Q: The target is a head-tail adaptor protein, or possibly one domain of it: MSAQLSEYKQGLYIQANVPNWPDQATFTGTVSIIDKRGATATDTRYTPNWVRPAQSVDEARAILLKYGIDVIEGRAQQGSDVNG

The starting minibinder is: SKIIRKRFKESLDEYIENLENQIFLWPDDPNLKDMKKLLELAKKVKKNGLKKKDREELDKFVEKMLKGPLSPQVKPNLEPLLEMIKASDKAIN

This is the structural model for those sequences.
Amino acid sequence: MSAQLSEYKQGLYIQANVPNWPDQATFTGTVSIIDKRGATATDTRYTPNWVRPAQSVDEARAILLKYGIDVIEGRAQQGSDVNG
Amino acid sequence: SKIIRKRFKESLDEYIENLENQIFLWPDDPNLKDMKKLLELAKKVKKNGLKKKDREELDKFVEKMLKGPLSPQVKPNLEPLLEMIKASDKAIN
Repeated sequence: MSAQLSEYKQGLYIQANVPNWPDQATFTGTVSIIDKRGATATDTRYTPNWVRPAQSVDEARAILLKYGIDVIEGRAQQGSDVNG
Repeated sequence: SKIIRKRFKESLDEYIENLENQIFLWPDDPNLKDMKKLLELAKKVKKNGLKKKDREELDKFVEKMLKGPLSPQVKPNLEPLLEMIKASDKAIN
């Protein structure tokens, strides 16, 4: 699994999780929202609904980063459509 | 001899980056020592040019980790990655 970690705000991270096998032609994935701002760190995984898959790992990661930001900001939730 | 070797190197680089991220994120994880050893072995494979002996050592350690306890906090992020590395190594062989 390919994973990209981004710090959105101090102590708040978005991890884009994109499986990347040698024979893959298309790419989907999930996002983990990791929140270390409180006394106890949390890790919440969100799985969007991919309207269509990405054509590269980099495209999938960018879509997941945006989705993760949208979840944090209240513009998306578990199962929201992406790449539509 | 194919794009498979290039893809394995890319998968290995992504695996190394993810291990570094997990060690950073979870410094108190009970699997920390195993993650650091796994990182060491993955870096050795990369440094030595994907030698079969080094890949076999990595694969055996991955299999050992998969048979042992993995923390609930780390397991969902590492288990697919460990399997990805193992599958990528088979694609070379």

A: Every structure and binding outcome here is a prediction from a modelled interface, not a measurement.

Q: The first step is I4T + E17->D + L81->F. Binder I4 only grazes target P22, while E17 and L81 have no stable contacts. Would this strengthen the predicted grip?

A: Yes, predicted binding is much stronger, and this becomes the baseline. D17 hydrogen-bonds to target S2 and rests against Q4, while T4 and F81 make no lasting contact. Binder S11 and M84 also settle against target P22. The shorter acid may suit the target's N-terminus, but no single substitution can take the credit.

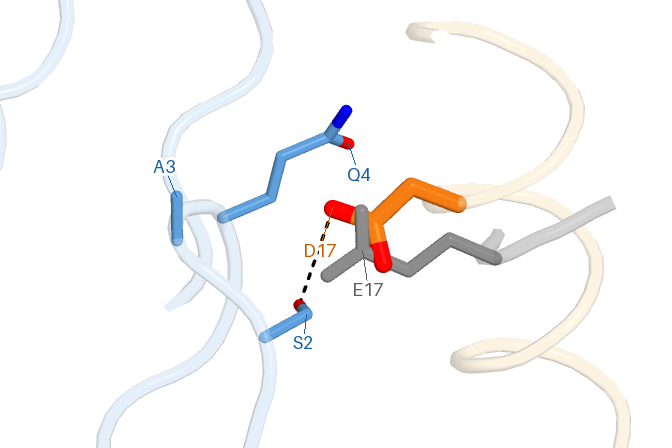
Binder E17->D is shown near target S2, A3 and Q4, with the old side chain gray, the new one orange and target residues blue. Throughout, dashed lines are the polar contacts of just the one model drawn; a bond that most other predictions lack is treated as absent in the text.

Q: Binder F24 lies against target L5 and Y13. With F24->W, is the binder predicted to be less sticky?

A: Yes, far less sticky in the model. W24 keeps Y13 but loses L5, and binder E14 loses its hydrogen bonding to target Q4. The larger ring probably fits this hydrophobic patch poorly.

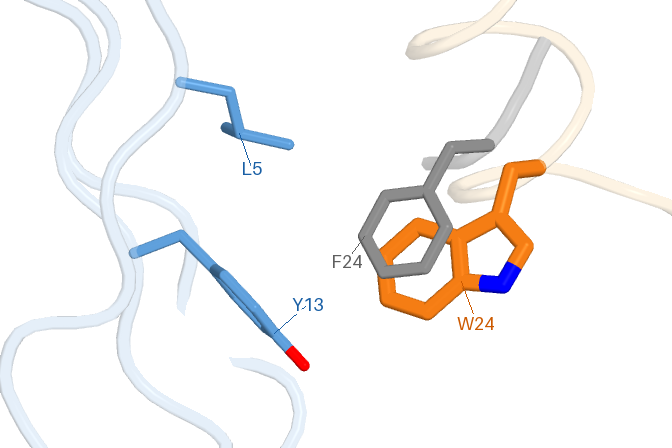
Binder F24->W is shown with target L5 and Y13.

Q: Binder L25 nestles among target L5, Y13 and I34, and its backbone hydrogen-bonds to K36. Is L25->V predicted to be the better binder?

A: No, it is predicted to be far worse, with no reliable placement on the target. Valine is shorter and branches near the backbone, so it may not reach across the patch.

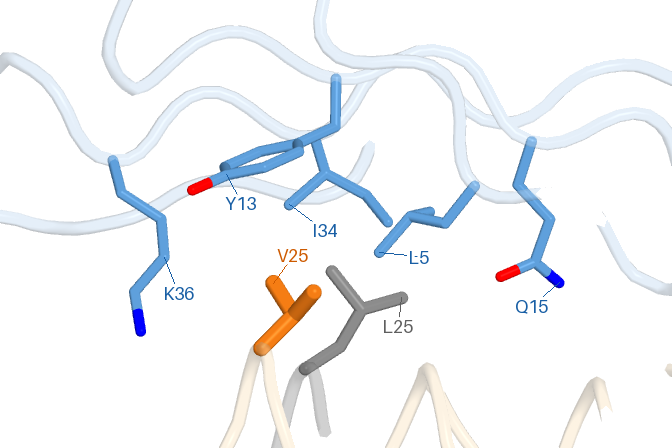
Binder L25->V is shown with target L5, Y13, Q15, I34 and K36.

Q: Binder R7 leans on target P22 and hydrogen-bonds to the backbone of P22 and Q24. Would R7->S tighten the modelled grip?

A: No, the modelled grip is much weaker. S7 still touches P22, but the hydrogen bonds vanish, the binder shifts, and its S11 loses target N20 and P22. Serine may be too small to support this end of the interface.

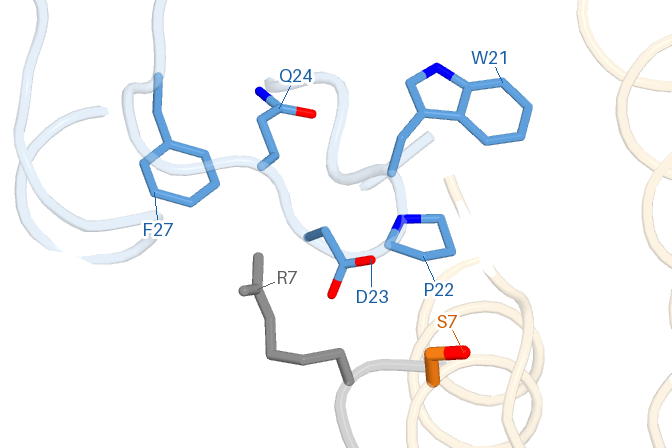
Binder R7->S is shown with target W21, P22, D23, Q24 and F27.

Q: Next is Y15->I + F24->E + L25->H. Binder Y15 hydrogen-bonds to target N20's backbone, and F24 and L25 cover the patch around target L5 and Y13. Does predicted stickiness fall?

A: Yes, predicted binding drops sharply, and no dependable arrangement emerges. Polar side chains on a hydrophobic patch are a plausible cause, though losing the tyrosine could also matter.

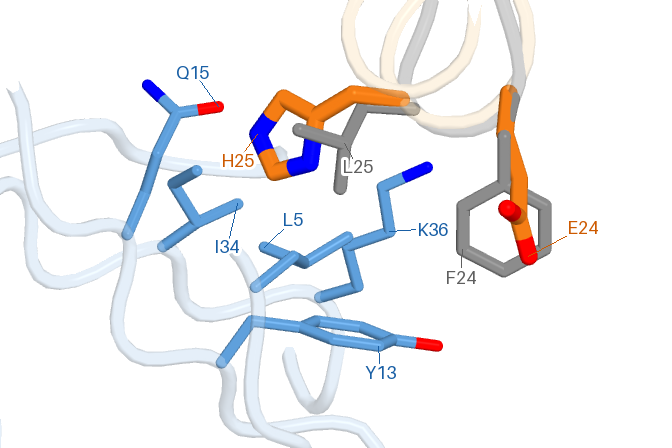
Binder L25->H and F24->E are overlaid on the baseline's pose, with target L5, Y13, Q15, I34 and K36.

Q: Back at binder R7, which holds target P22 and Q24, is R7->K predicted to bind better?

A: Yes, it is predicted better and becomes the baseline. K7 has no persistent target contact, and binder S11 again loses N20 and P22. However, binder E14 gains a hydrogen bond to target N20, F24 reaches target M1, and E83 reaches target P22. Arginine's hydrogen bonds thus seem dispensable, but the contacts do not explain why lysine and serine fare so differently.

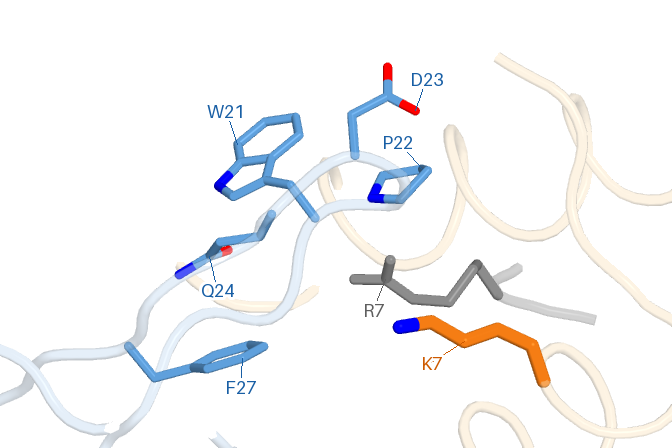
Binder R7->K is shown with target W21, P22, D23, Q24 and F27.

Q: Now K7->W + N18->Q + N21->H. Binder K7 is free, N18 hydrogen-bonds to target Q4, and N21 hydrogen-bonds to target S2 and touches L5. Would the predicted hold strengthen?

A: No, the predicted hold weakens greatly. W7 lies against target W21 and P22 and hydrogen-bonds to N20's backbone. Q18 touches target A3 and H21 keeps L5, but both positions lose their hydrogen bonds, and the binder moves. Accommodating the tryptophan may disturb the first helix, though the substitutions cannot be separated here.

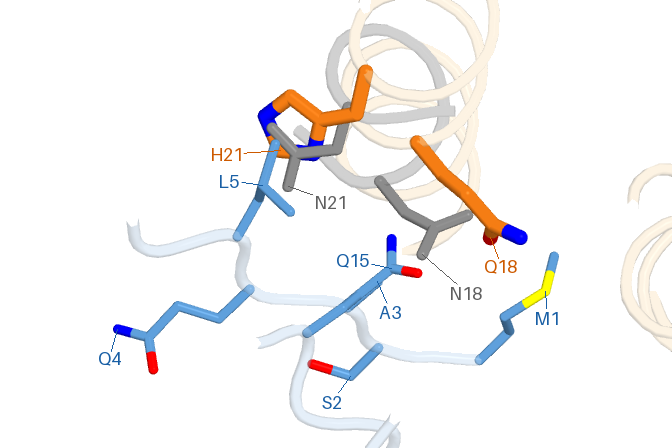
Binder N21->H and N18->Q are shown with target M1, S2, A3, Q4, L5 and Q15.

Q: Consider S1->R + N21->R + E79->R. Binder S1 hydrogen-bonds to target D23, N21 meets target S2 and L5, and E79 brushes target W21. Is this less sticky in the model?

A: Yes, much less sticky by prediction, and the model finds no convincing complex. The arginines add bulk and positive charge, and either might interfere, but the cause is unresolved.

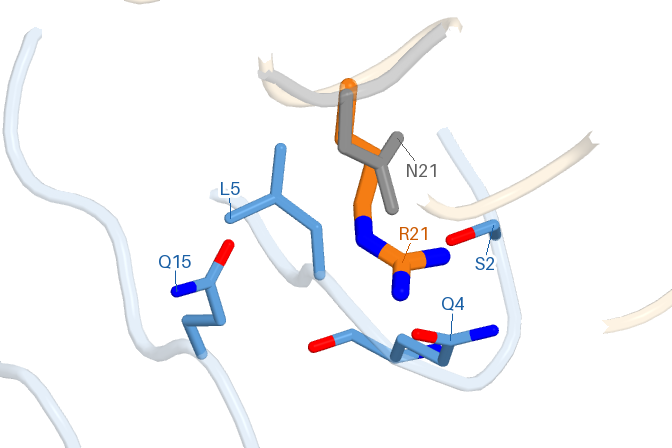
Binder N21->R is overlaid on the baseline's pose, with target S2, Q4, L5 and Q15.

Q: Binder F81, in the fourth helix, makes no regular contact with the target. Is F81->M the better predicted binder?

A: Yes, it is predicted better and is carried forward. M81 also stays off the target, but binder M84 gains target P19 and W21, and binder A87 gains W21, while a few other contacts fade. Flexible methionine may let this helix sit more snugly against the target loop.

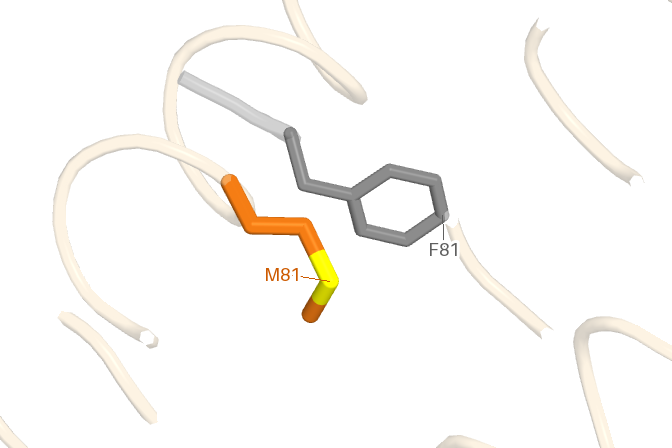
Binder F81->M is shown with the old binder laid onto the new pose and no target residue near enough to draw.

Q: Binder L25 still sits among target L5, Y13 and I34. Would L25->F strengthen the computed grip?

A: No, the computed grip is far weaker, with no trustworthy binding position. Since both smaller valine and larger phenylalanine fare badly, this site probably selects for shape as well as hydrophobicity.

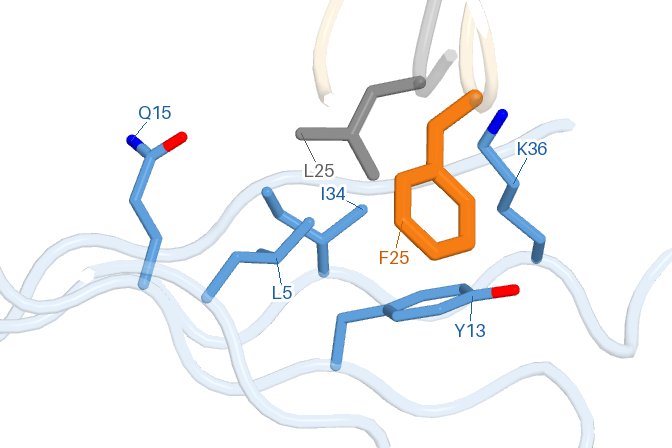
Binder L25->F is overlaid on the baseline's pose, with target L5, Y13, Q15, I34 and K36.

Q: Take I3->V + Q22->R + Q73->N. Binder I3 rests on target P22, Q22 hydrogen-bonds to target Q15, and Q73 skims target D43 and R45. Is the binder expected to become less sticky?

A: Yes, it is expected to be far less sticky. R22 still bonds to Q15 and N73 skims D43, but V3 loses P22. Binder S1 also loses target D23, and E83 loses target W21. A looser hold on that loop may contribute, although arginine's charge could too.

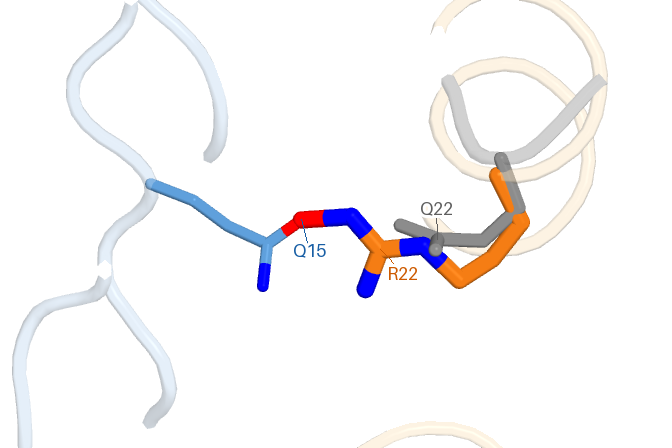
Binder Q22->R is shown with target Q15.

Q: What about I3->V + E14->N + L25->Y? Binder I3 touches target P22, E14 forms a salt bridge with target R61, and L25 occupies the patch at target L5, Y13 and I34. Is this predicted better?

A: No, it is predicted far worse, and its placement is uncertain. Asparagine cannot form the salt bridge, and tyrosine may misfit as phenylalanine seems to, but neither effect is isolated.

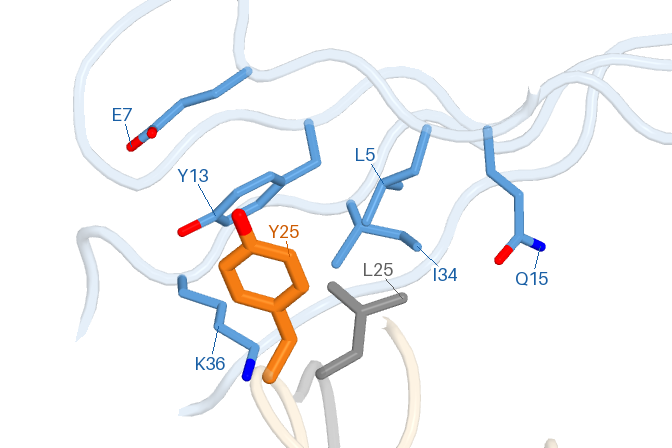
Binder L25->Y is overlaid on the baseline's pose, with target L5, E7, Y13, Q15, I34 and K36.

Q: Binder E83 lies against target W21. Would E83->Q firm up the predicted grip?

A: No, predicted binding stays roughly where it was, so the baseline keeps E83. Q83 touches W21 too, suggesting that the contact depends on side-chain shape more than charge.

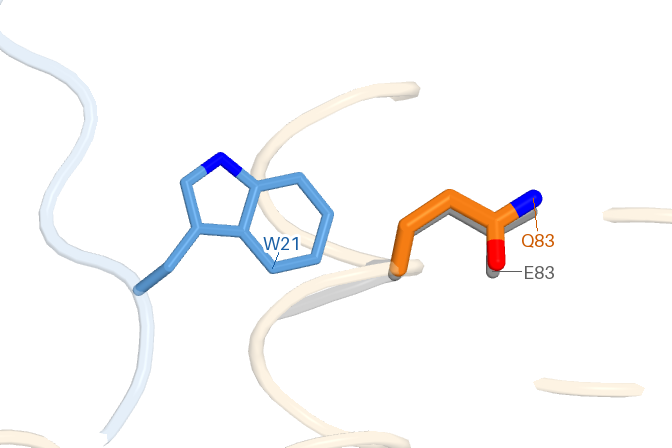
Binder E83->Q is shown with target W21.

Q: Next is K2->Y + W26->F + A91->V. Binder K2 grazes target D23, W26 rests on target I34, and A91 meets target P22. Does modelled stickiness decline?

A: Yes, modelled binding declines steeply. Y2 makes no stable contact, and F26 loses I34 and only brushes target D43. V91 keeps P22, but binder A87 loses it, and E83 loses target W21. The smaller ring may fall short, or valine may push the helix away.

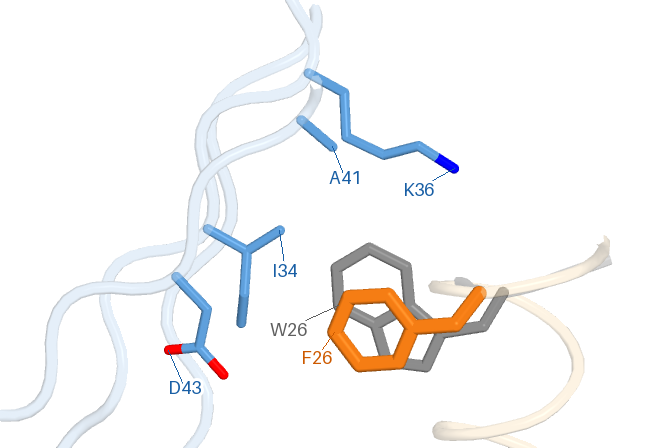
Binder W26->F is shown with target I34, K36, A41 and D43.

Q: Binder D17 now makes only glancing contact with target Q4. Is the reversal D17->E predicted to bind better?

A: No, it is predicted comparable, and D17 stays. The longer E17 forms a salt bridge with target R61, perhaps adding little because binder E14 already pairs with it in the baseline. This also cautions against crediting aspartate for the first step's gain.

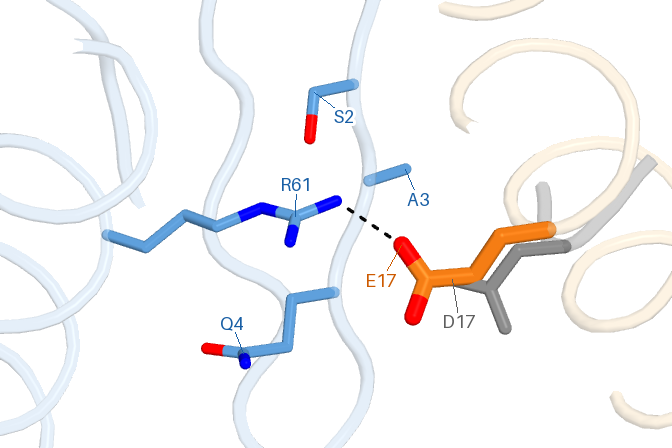
Binder D17->E is shown with target S2, A3, Q4 and R61.

Q: Binder N21 touches target L5. Would N21->H alone strengthen the predicted hold?

A: No, the predicted hold is about the same, and N21 stays. H21 keeps L5, touches target Q4 and hydrogen-bonds to A3's backbone, so extra contacts need not bring a gain. This tolerance suggests that the earlier combination suffered from K7->W or N18->Q, though the baseline has changed since.

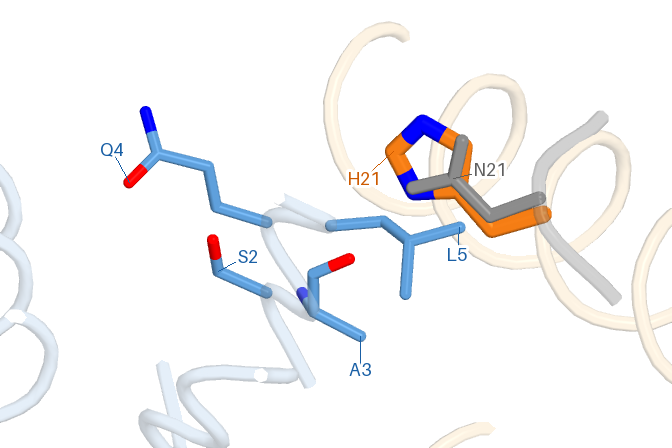
Binder N21->H is shown with target S2, A3, Q4 and L5.

Q: Which design is best overall?

A: The baseline carrying I4->T + R7->K + E17->D + L81->M is predicted to bind far better than the start, with a confidently modelled interface. Its sequence is: SKITRKKFKESLDEYIDNLENQIFLWPDDPNLKDMKKLLELAKKVKKNGLKKKDREELDKFVEKMLKGPLSPQVKPNLEPMLEMIKASDKAIN

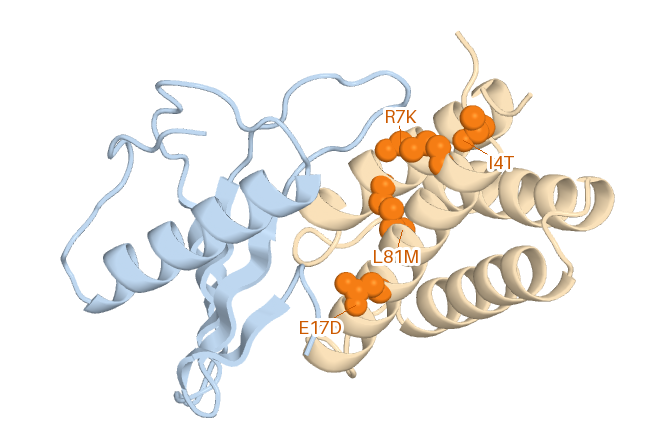
The whole final complex is shown with the target pale blue, the binder pale orange and the side chains that differ from the start as orange spheres.

Q: What does this target want from a binder?

A: The predictions favor a closely fitted hydrophobic group on the target strands bearing L5, Y13 and I34. That means leucine at binder position 25, phenylalanine at 24 and, less certainly, tryptophan at 26. Binder E14 supplies an acid for target R61, and binder Q22 a hydrogen bond to target Q15, though neither is tested alone.

The target loop from P19 to D23 is held by binder S1, I3, E83, M84, A87 and A91, mostly through nonpolar contact. The predictions also favor lysine at binder position 7 and methionine at 81, which seem to act indirectly. There is latitude for either acid at 17, histidine at 21 and glutamine at 83.

They argue against resizing binder F24 or L25, putting serine at 7 and, more tentatively, placing polar groups on the hydrophobic patch or adding several arginines at once.